Target, trafficking protein particle complex subunit 6b: MADEALFQFLHSEIIQYVNSAETGESENGRCVSKLENMGFRVGQGLIERFTKDTPRFKDELDVMKFICKDFWTSVFKKQIDNLRTNHQGIYVLQDNKFRLLTQLSAGKQYLEHAPKFLAFTCGLVRGALSNIGVKSIVTAEVSVMPACKFQVMIQKM

Starting design, an 85-residue minibinder: GGRRERERVYFDPETDEIVHEIEDISLLSEAEWLRRLIEGLRLLIKEVKEIEEDPDDDPEVVEFARMLIRMLRRALRAAERRAAQ

Folding the sequences together gives this model.
Amino acid sequence: MADEALFQFLHSEIIQYVNSAETGESENGRCVSKLENMGFRVGQGLIERFTKDTPRFKDELDVMKFICKDFWTSVFKKQIDNLRTNHQGIYVLQDNKFRLLTQLSAGKQYLEHAPKFLAFTCGLVRGALSNIGVKSIVTAEVSVMPACKFQVMIQKM
Amino acid sequence: GGRRERERVYFDPETDEIVHEIEDISLLSEAEWLRRLIEGLRLLIKEVKEIEEDPDDDPEVVEFARMLIRMLRRALRAAERRAAQ
């Protein structure tokens, strides 16, 4: 009972910290930018291996579904729960129990490392999409821990 | 469960978005799930190690890579032990 209330309060602090750390001009912004680029490099390599035997994707939605299903499962042990789109190149990948955040809370260092893992994950997605030939901008938002949303804005052709 | 379920697609008028609910893949046996996870974790560790070993990478990136590898190796060992049972 009391542990649940404290847990929700700490998660609220993480949400505020993560959502405020996305500027590229602060010290935290420089770190998350570097880790996003690390994720990009890793994502390019992973997708190459995961798509080795996969038929060509039919369209943009087909690519995004592969990210939500096969890619996510291989990296995070679960699938994306909801994929939302506005038909104008914006996709939102909703993960109701993001694995990396749950692993951090078990380790006592979730506040310090949460923005780093979210930035890395944004990079993973951008890198995977880039390797498939899809340019994108990816950002992350946490509304209720451990739920995360990853917004993917596809760059027009 | 053991039920085959189709993806649900609906329109959300509050956000003006089409929503694709991604159902859990319940047709996979535990053994197949573990095999996929083990393979994915091994590949992810390989990719992250290449960054850790690059002498030109920023020290902050290398430190993060080391932490991530420790977490991934724990997950990999747990998955391998489960698969051996």
């Amino acid at each position: 009972m009391a542990d649940e209330a404290l847990f929700q309060f700490l998660h609220s602090e993480i949400i505020q910290y993560v959502n405020s750390a996305e500027t590229g001009e602060s010290e935290n912004g420089r770190c998350v930018s570097k880790l996003e680029n690390m994720g990009f490099r890793v994502g390019q390599g992973l997708i190459e291996r995961f798509t080795k035997d996969t038929p060509r994707f039919k369209d943009e939605l087909d690519v995004m579904k592969f990210i939500c299903k096969d890619f996510w499962t291989s990296v995070f042990k679960k699938q994306i729960d909801n994929l939302r789109t506005n038909h104008q190149g914006i996709y939102v990948l909703q993960d109701n129990k993001f694995r990396l955040l749950t692993q951090l809370s078990a380790g006592k260092q979730y506040l310090e490392h949460a923005p780093k893992f979210l930035a890395f994950t944004c990079g993973l997605v951008r890198g995977a999409l880039s390797n498939i030939g899809v340019k994108s901008i990816v950002t992350a938002e946490v509304s209720v821990m451990p739920a995360c949303k990853f917004q993917v804005m596809i760059q027009k052709m | 469960g053991g039920r085959r379920e189709r993806e649900r697609v609906y329109f959300d008028p509050e956000t003006d978005e089409i929503v694709h609910e991604i159902e859990d893949i319940s047709l996979l046996s535990e053994a197949e799930w573990l095999r996929r996870l083990i393979e994915g974790l091994r590949l992810l560790i390989k990719e992250v190690k290449e960054i850790e070993e690059d002498p030109d990478d920023d020290p902050e990136v290398v430190e993060f890579a080391r932490m991530l590898i420790r977490m991934l190796r724990r997950a990999l060992r747990a998955a391998e032990r489960r698969a051996a049972q």

The site has two parts. The binder's second strand pairs with a target strand running from Asp81 to Thr85, while its helices cover a hydrophobic surface that includes target Met38, Leu46, Phe117 and Phe120, bordered by Lys34, Arg41 and Arg49. None of these binders has been made or assayed; all structures and binding effects are predictions.

Step 1 is His20→Leu. The binder's histidine lies against target Leu61, Lys65 and Leu83. The calculation disfavors the substitution. Leucine keeps the backbone hydrogen bond to Leu83 but loses the packing, which probably explains the decline. The start remains the working design.

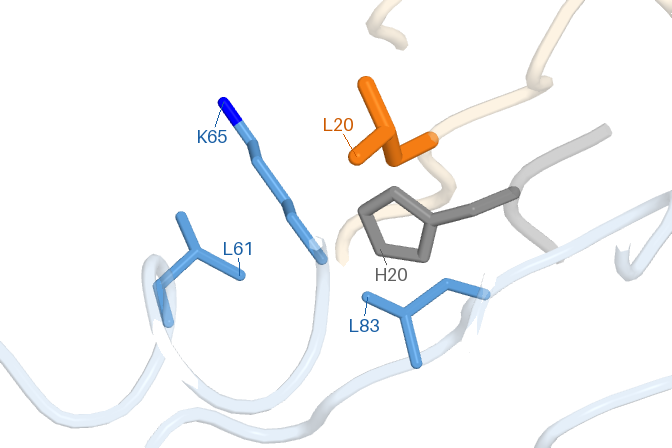
His20→Leu, with the old side chain in gray, the new one in orange and target Leu61, Lys65 and Leu83 in blue. Only one of the repeated predictions is pictured each time, with dashes for its possible hydrogen bonds; only those that persist from model to model count as bonds in the text.

Step 2 is Glu17→Asp + Glu60→Val. Glu17 touches target Thr85 and forms a salt bridge with Arg84, and Glu60 pairs with target Lys34. The combination is strongly disfavored. No reliable binding arrangement emerges; disrupted charge pairing may be responsible, but neither substitution can be singled out.

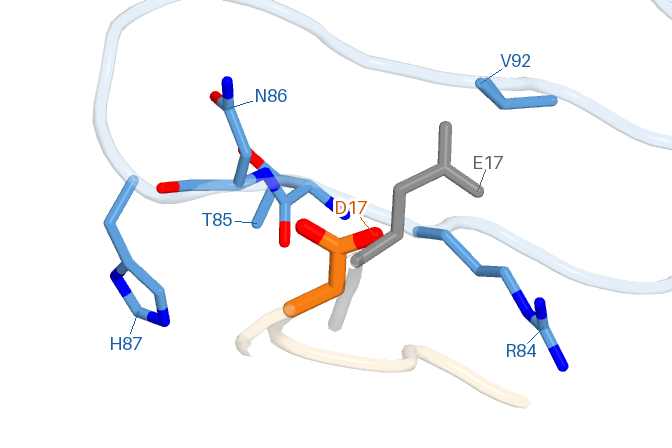
Glu17→Asp beside target Arg84, Thr85, Asn86 and His87.

Step 3, Asp16→Gln, replaces a residue that only grazes target Asn86. The calculation is indifferent. Glutamine finds no lasting contact, suggesting that this position contributes little.

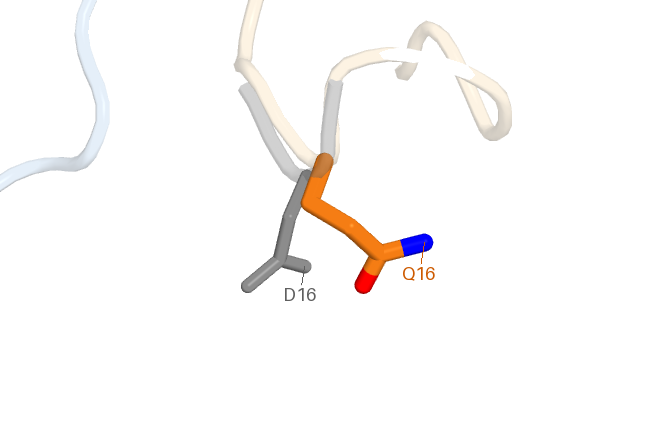
Asp16→Gln, with no target residue near enough to draw.

Step 4 is Phe64→Glu + Leu68→Ile, in the second helix. Phe64 sits among target Leu35, Met38, Lys116, Phe117 and Phe120, and Leu68 also meets Phe120. The calculation heavily disfavors the pair. The binder can no longer be placed with confidence. Putting a charge on a hydrophobic patch is a likely cause, although the isoleucine is not examined separately.

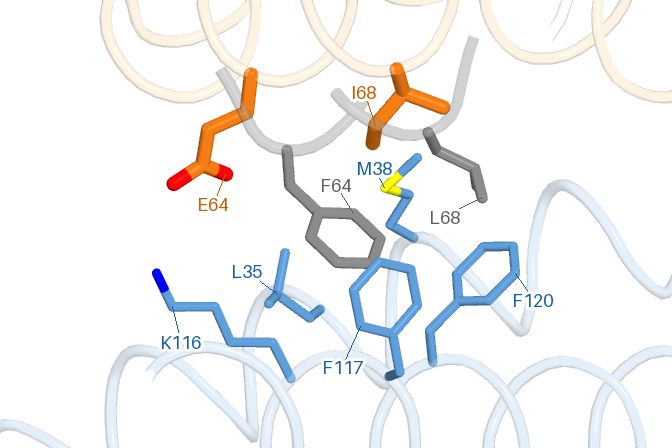
Phe64→Glu + Leu68→Ile overlaid on the earlier pose, with target Leu35, Met38, Phe117 and Phe120.

Step 5 makes Asp24→Phe on the second strand, where the aspartate just brushes target Gln79. This is strongly favored and becomes the working design. Phe24 nestles among target Lys65, Cys68, Lys69, Gln79, Ile80 and Leu83, and its backbone bonds to Asp81. The strand pairing shifts by two residues: binder Ile22 now faces target Leu83, and binder His20 takes over target Thr85 from binder Ile18. Binder Asp12 and Glu17 lose their salt bridges to target Arg84, while binder Arg3 and Glu5 gain contacts. The ring probably anchors this arrangement by filling the pocket between the target's helix and strand.

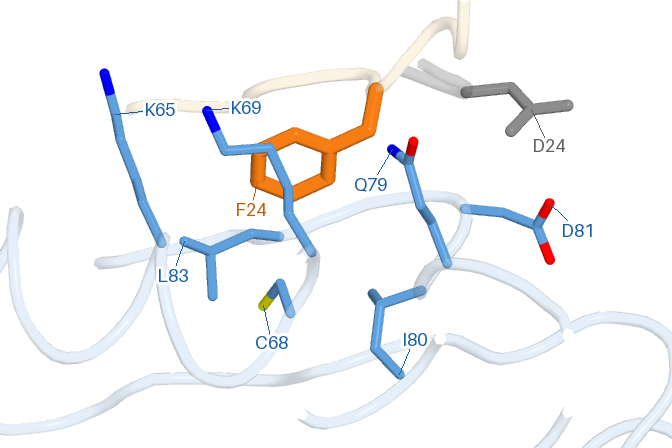
Asp24→Phe, the old binder overlaid on the new pose, with target Lys65, Cys68, Lys69, Ile80 and Leu83.

Step 6, Phe24→Asn, puts a small polar side chain in place of the ring lying by target Cys68, Ile80 and Leu83. It is sharply disfavored, so Phe24 stays. The backbone bond to target Asp81 survives without the packing, which supports the side chain as the source of the earlier gain.

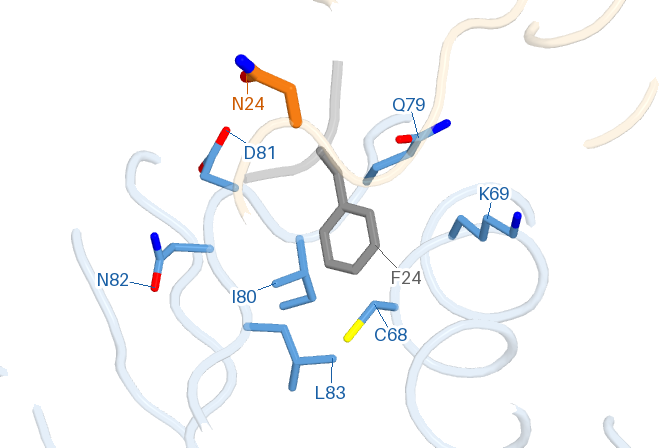
Phe24→Asn with target Cys68, Lys69, Ile80, Asp81 and Leu83.

Step 7 is Arg36→Lys, at a first-helix position that forms a salt bridge with target Asp70. Neither residue is preferred, and arginine is retained. Lysine preserves the bridge and touches target Thr73, so either positive side chain seems adequate.

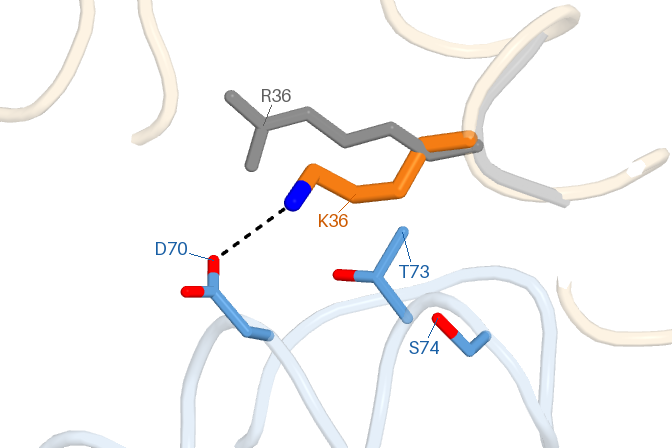
Arg36→Lys near target Asp70, Thr73 and Ser74.

Step 8 is His20→Asn + Trp33→Glu. His20 now packs and hydrogen-bonds with target Thr85 and His87, while Trp33 rests on target Lys77 and bonds to its backbone. The calculation disfavors this by a wide margin. The binder adopts another pose, with Asn20 lacking a stable partner and Glu33 scarcely reaching target Ala2. Losing either set of contacts could have dislodged it.

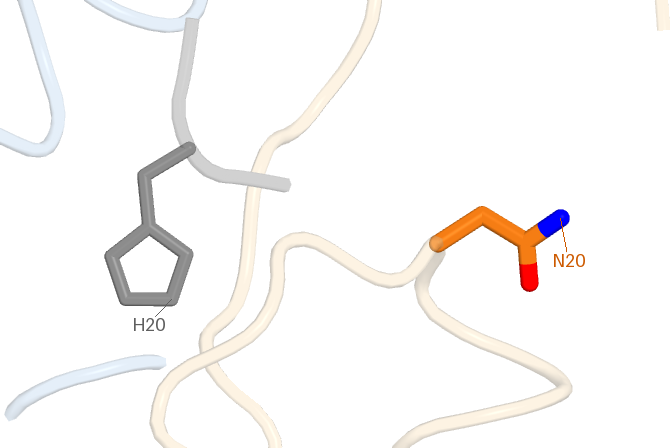
His20→Asn, the old binder overlaid on the new pose, with no target residue in drawing range.

Step 9 combines Glu5→Asp + Leu44→Trp. Glu5 pairs with target Lys65 and Lys69, and Leu44 touches target Leu46. The result is about level, and neither is kept. Tryptophan additionally reaches target Val75, Phe76, Phe120 and Leu124, but aspartate holds only Lys69, and binder Arg3 and Glu47 lose contacts. Gains and losses may cancel.

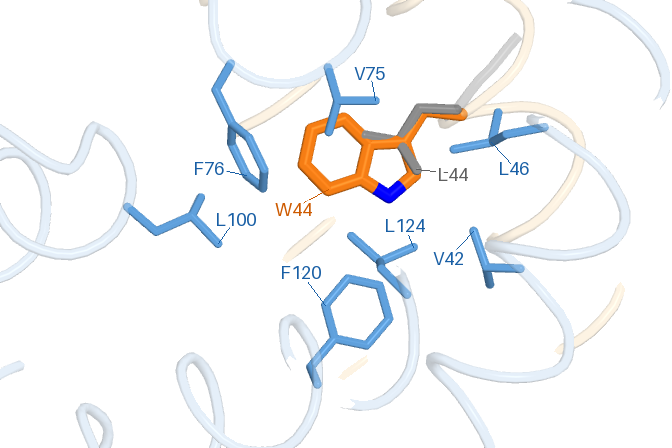
Leu44→Trp among target Leu46, Val75, Phe76, Phe120 and Leu124.

Step 10 is Glu7→Met + Leu41→Phe. Glu7 forms a salt bridge with target Lys65, and Leu41 skims target Ser74 and Val75. The pair is disfavored. Methionine has no consistent contact, and phenylalanine still meets the target only lightly. Plausibly a charge pair is given up for too little packing, despite new contacts at binder Trp33 and Glu60.

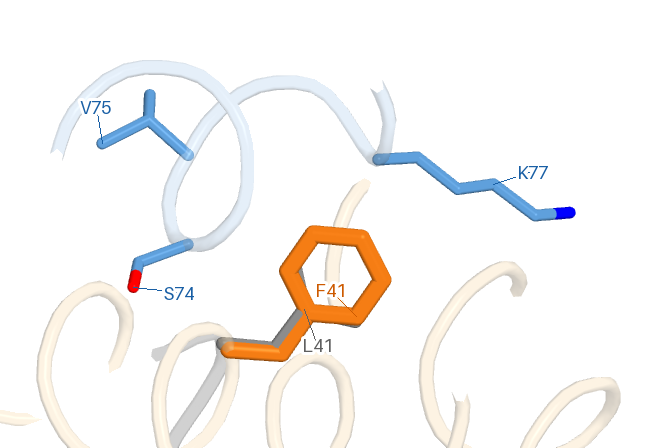
Leu41→Phe beside target Ser74, Val75 and Lys77.

Step 11 is Leu37→His + Ala75→Met, one in each helix. Leu37 leans on target Lys77, and Ala75 hardly reaches target Gln103. The calculation favors the pair, and both enter the working design. His37 hydrogen-bonds to target Arg99 and the Ser74 backbone while lying against Phe76 and Lys77. Met75 extends to target Arg99 and Gln103. Elsewhere, binder Ser26 gains a hydrogen bond to target Gln79, and binder Glu47 loses its bridge to target Arg49. The added polar bonds, methionine's longer reach or both could account for the gain.

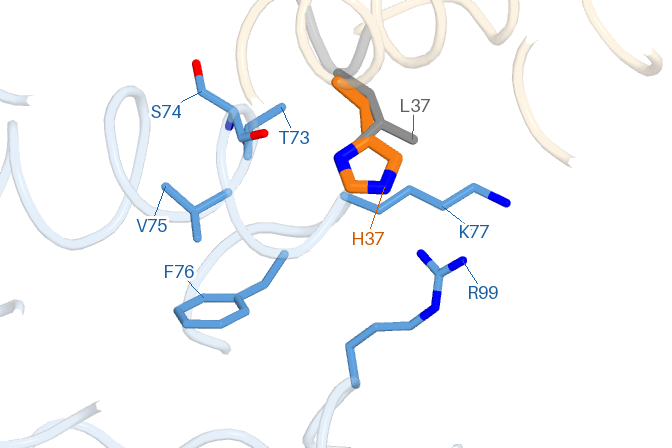
Leu37→His with target Ser74, Phe76, Lys77 and Arg99.

Step 12 is Glu21→Gln + Leu43→Val. Glu21 hydrogen-bonds to target Asn82 and pairs with Arg84; Leu43 contacts target Arg49 and Phe50. Little changes, and the working design stands. Gln21 keeps the Asn82 bond and still touches Arg84, while Val43 meets target Leu46 and Arg49. This salt bridge appears dispensable.

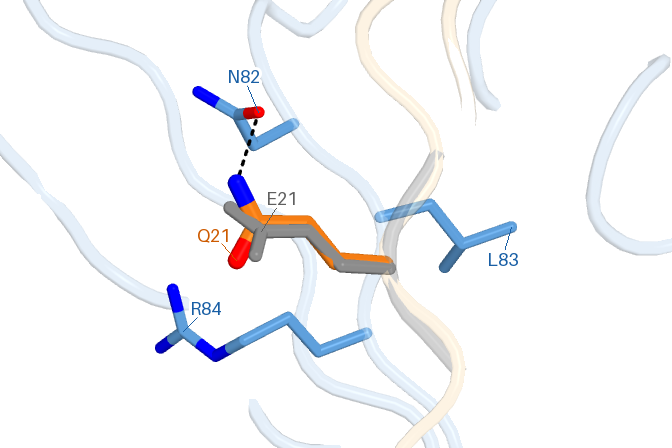
Glu21→Gln alongside target Asn82, Leu83 and Arg84.

Step 13, Ile22→Leu, alters a strand residue packed against target Leu61 and Leu83. The calculation has no clear preference, so isoleucine remains. Leucine meets target Lys65 instead and retains the backbone bond to Leu83, suggesting room for either aliphatic shape.

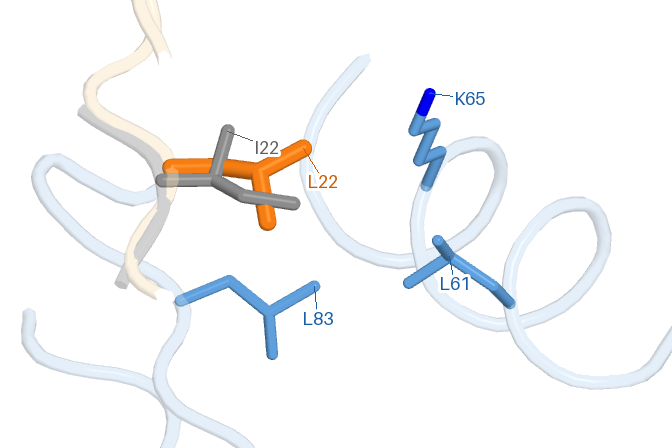
Ile22→Leu with target Leu61, Lys65 and Leu83.

Step 14 is His20→Phe + His37→Asn. His20 engages target Thr85 and His87, and His37 engages target Ser74, Phe76, Lys77 and Arg99. The outcome is neutral, and both histidines stay. Phe20 preserves the Thr85 backbone bond and His87 packing; Asn37 preserves the Ser74 bond and Lys77 packing. These shared contacts may be the ones that matter most.

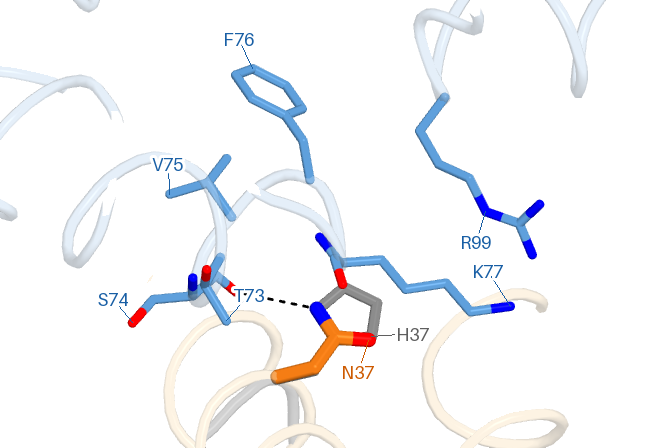
His37→Asn near target Ser74, Phe76, Lys77 and Arg99.

Step 15 is Arg3→Ser + Trp33→Arg. In the working design, Arg3 has no persistent contact and Trp33 only grazes target Lys77. Favored by the calculation, both are carried forward. Ser3 touches target Lys69 and hydrogen-bonds to Gln79, while Arg33 remains peripheral. Binder Glu17 gains contact with target Asn86, and binder His37 loses its bond to target Arg99. A small neutral residue may fit better beside Lys69, but the two effects are not separated.

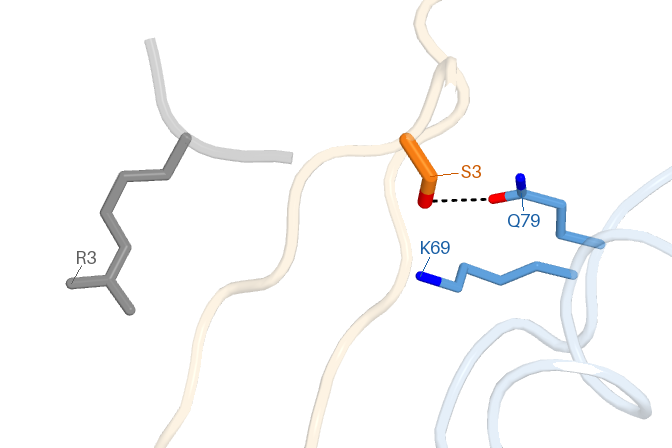
Arg3→Ser, the old binder overlaid on the new pose, with target Lys69 and Gln79.

Step 16 is Glu47→Leu + Phe64→Tyr. Glu47 lies over target Val42 and Gly45, and Phe64 occupies the patch around target Met38, Phe117 and Phe120. The variant comes out roughly even and is not adopted. Leu47 adds target Leu46, while Tyr64 keeps most of the patch but loses Phe120. Added contacts along the first helix may offset losses along the second.

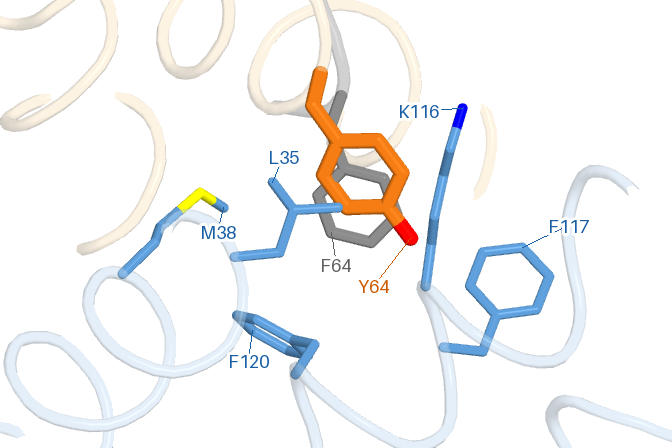
Phe64→Tyr among target Leu35, Met38, Lys116, Phe117 and Phe120.

Step 17, Ile25→His, changes a residue in marginal contact with target Gln79. It is neither favored nor disfavored, and isoleucine is kept. Histidine is just as loosely engaged, presumably because this side chain sits at the edge of the interface.

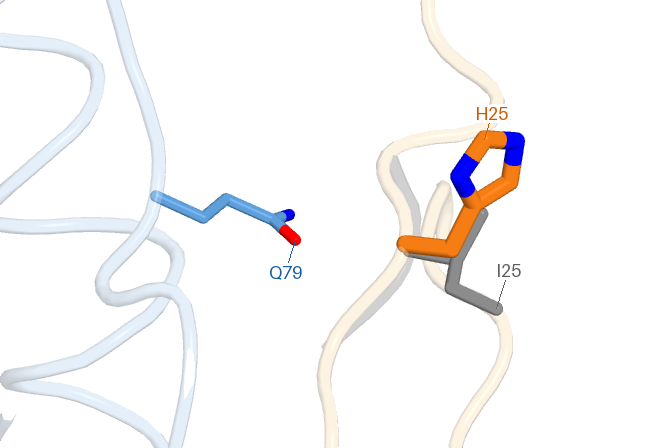
Ile25→His next to target Gln79.

The best design of the series carries Arg3→Ser + Asp24→Phe + Trp33→Arg + Leu37→His + Ala75→Met. The calculation strongly favors it over the start and predicts its interface with confidence.

Final design: GGSRERERVYFDPETDEIVHEIEFISLLSEAERLRRHIEGLRLLIKEVKEIEEDPDDDPEVVEFARMLIRMLRRMLRAAERRAAQ

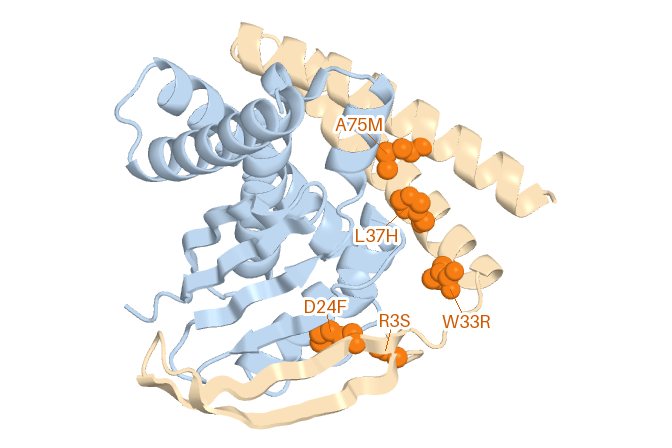
The final complex, with the target in pale blue, the binder in pale orange and side chains that differ from the start as orange spheres.

For this target, the predictions favor a binder strand whose positions 20, 22 and 24 pair with the backbone of target Thr85, Leu83 and Asp81. The clearest preference is a hydrophobic ring at 24, where phenylalanine far outranks aspartate and asparagine. In that arrangement, position 22 accepts isoleucine or leucine, and position 20 appears to accept histidine or phenylalanine.

On the binder's helices, the predictions favor an aromatic residue at 64, supported by hydrophobic side chains at 67, 68 and 71 around target Phe117. A hydrogen-bonding residue at 37 with methionine at 75 is favored as a pair, as is serine at 3 with arginine at 33. Acidic binder residues at 5, 57, 58 and 60 complement target Lys65, Lys69, Arg41 and Lys34.

The predictions argue against small polar residues at 24. With less certainty, since these changes come in pairs, they also argue against a negative charge at 64, asparagine at 20 with glutamate at 33, and hydrophobic replacements for the binder's lysine-pairing glutamates at 7 and 60.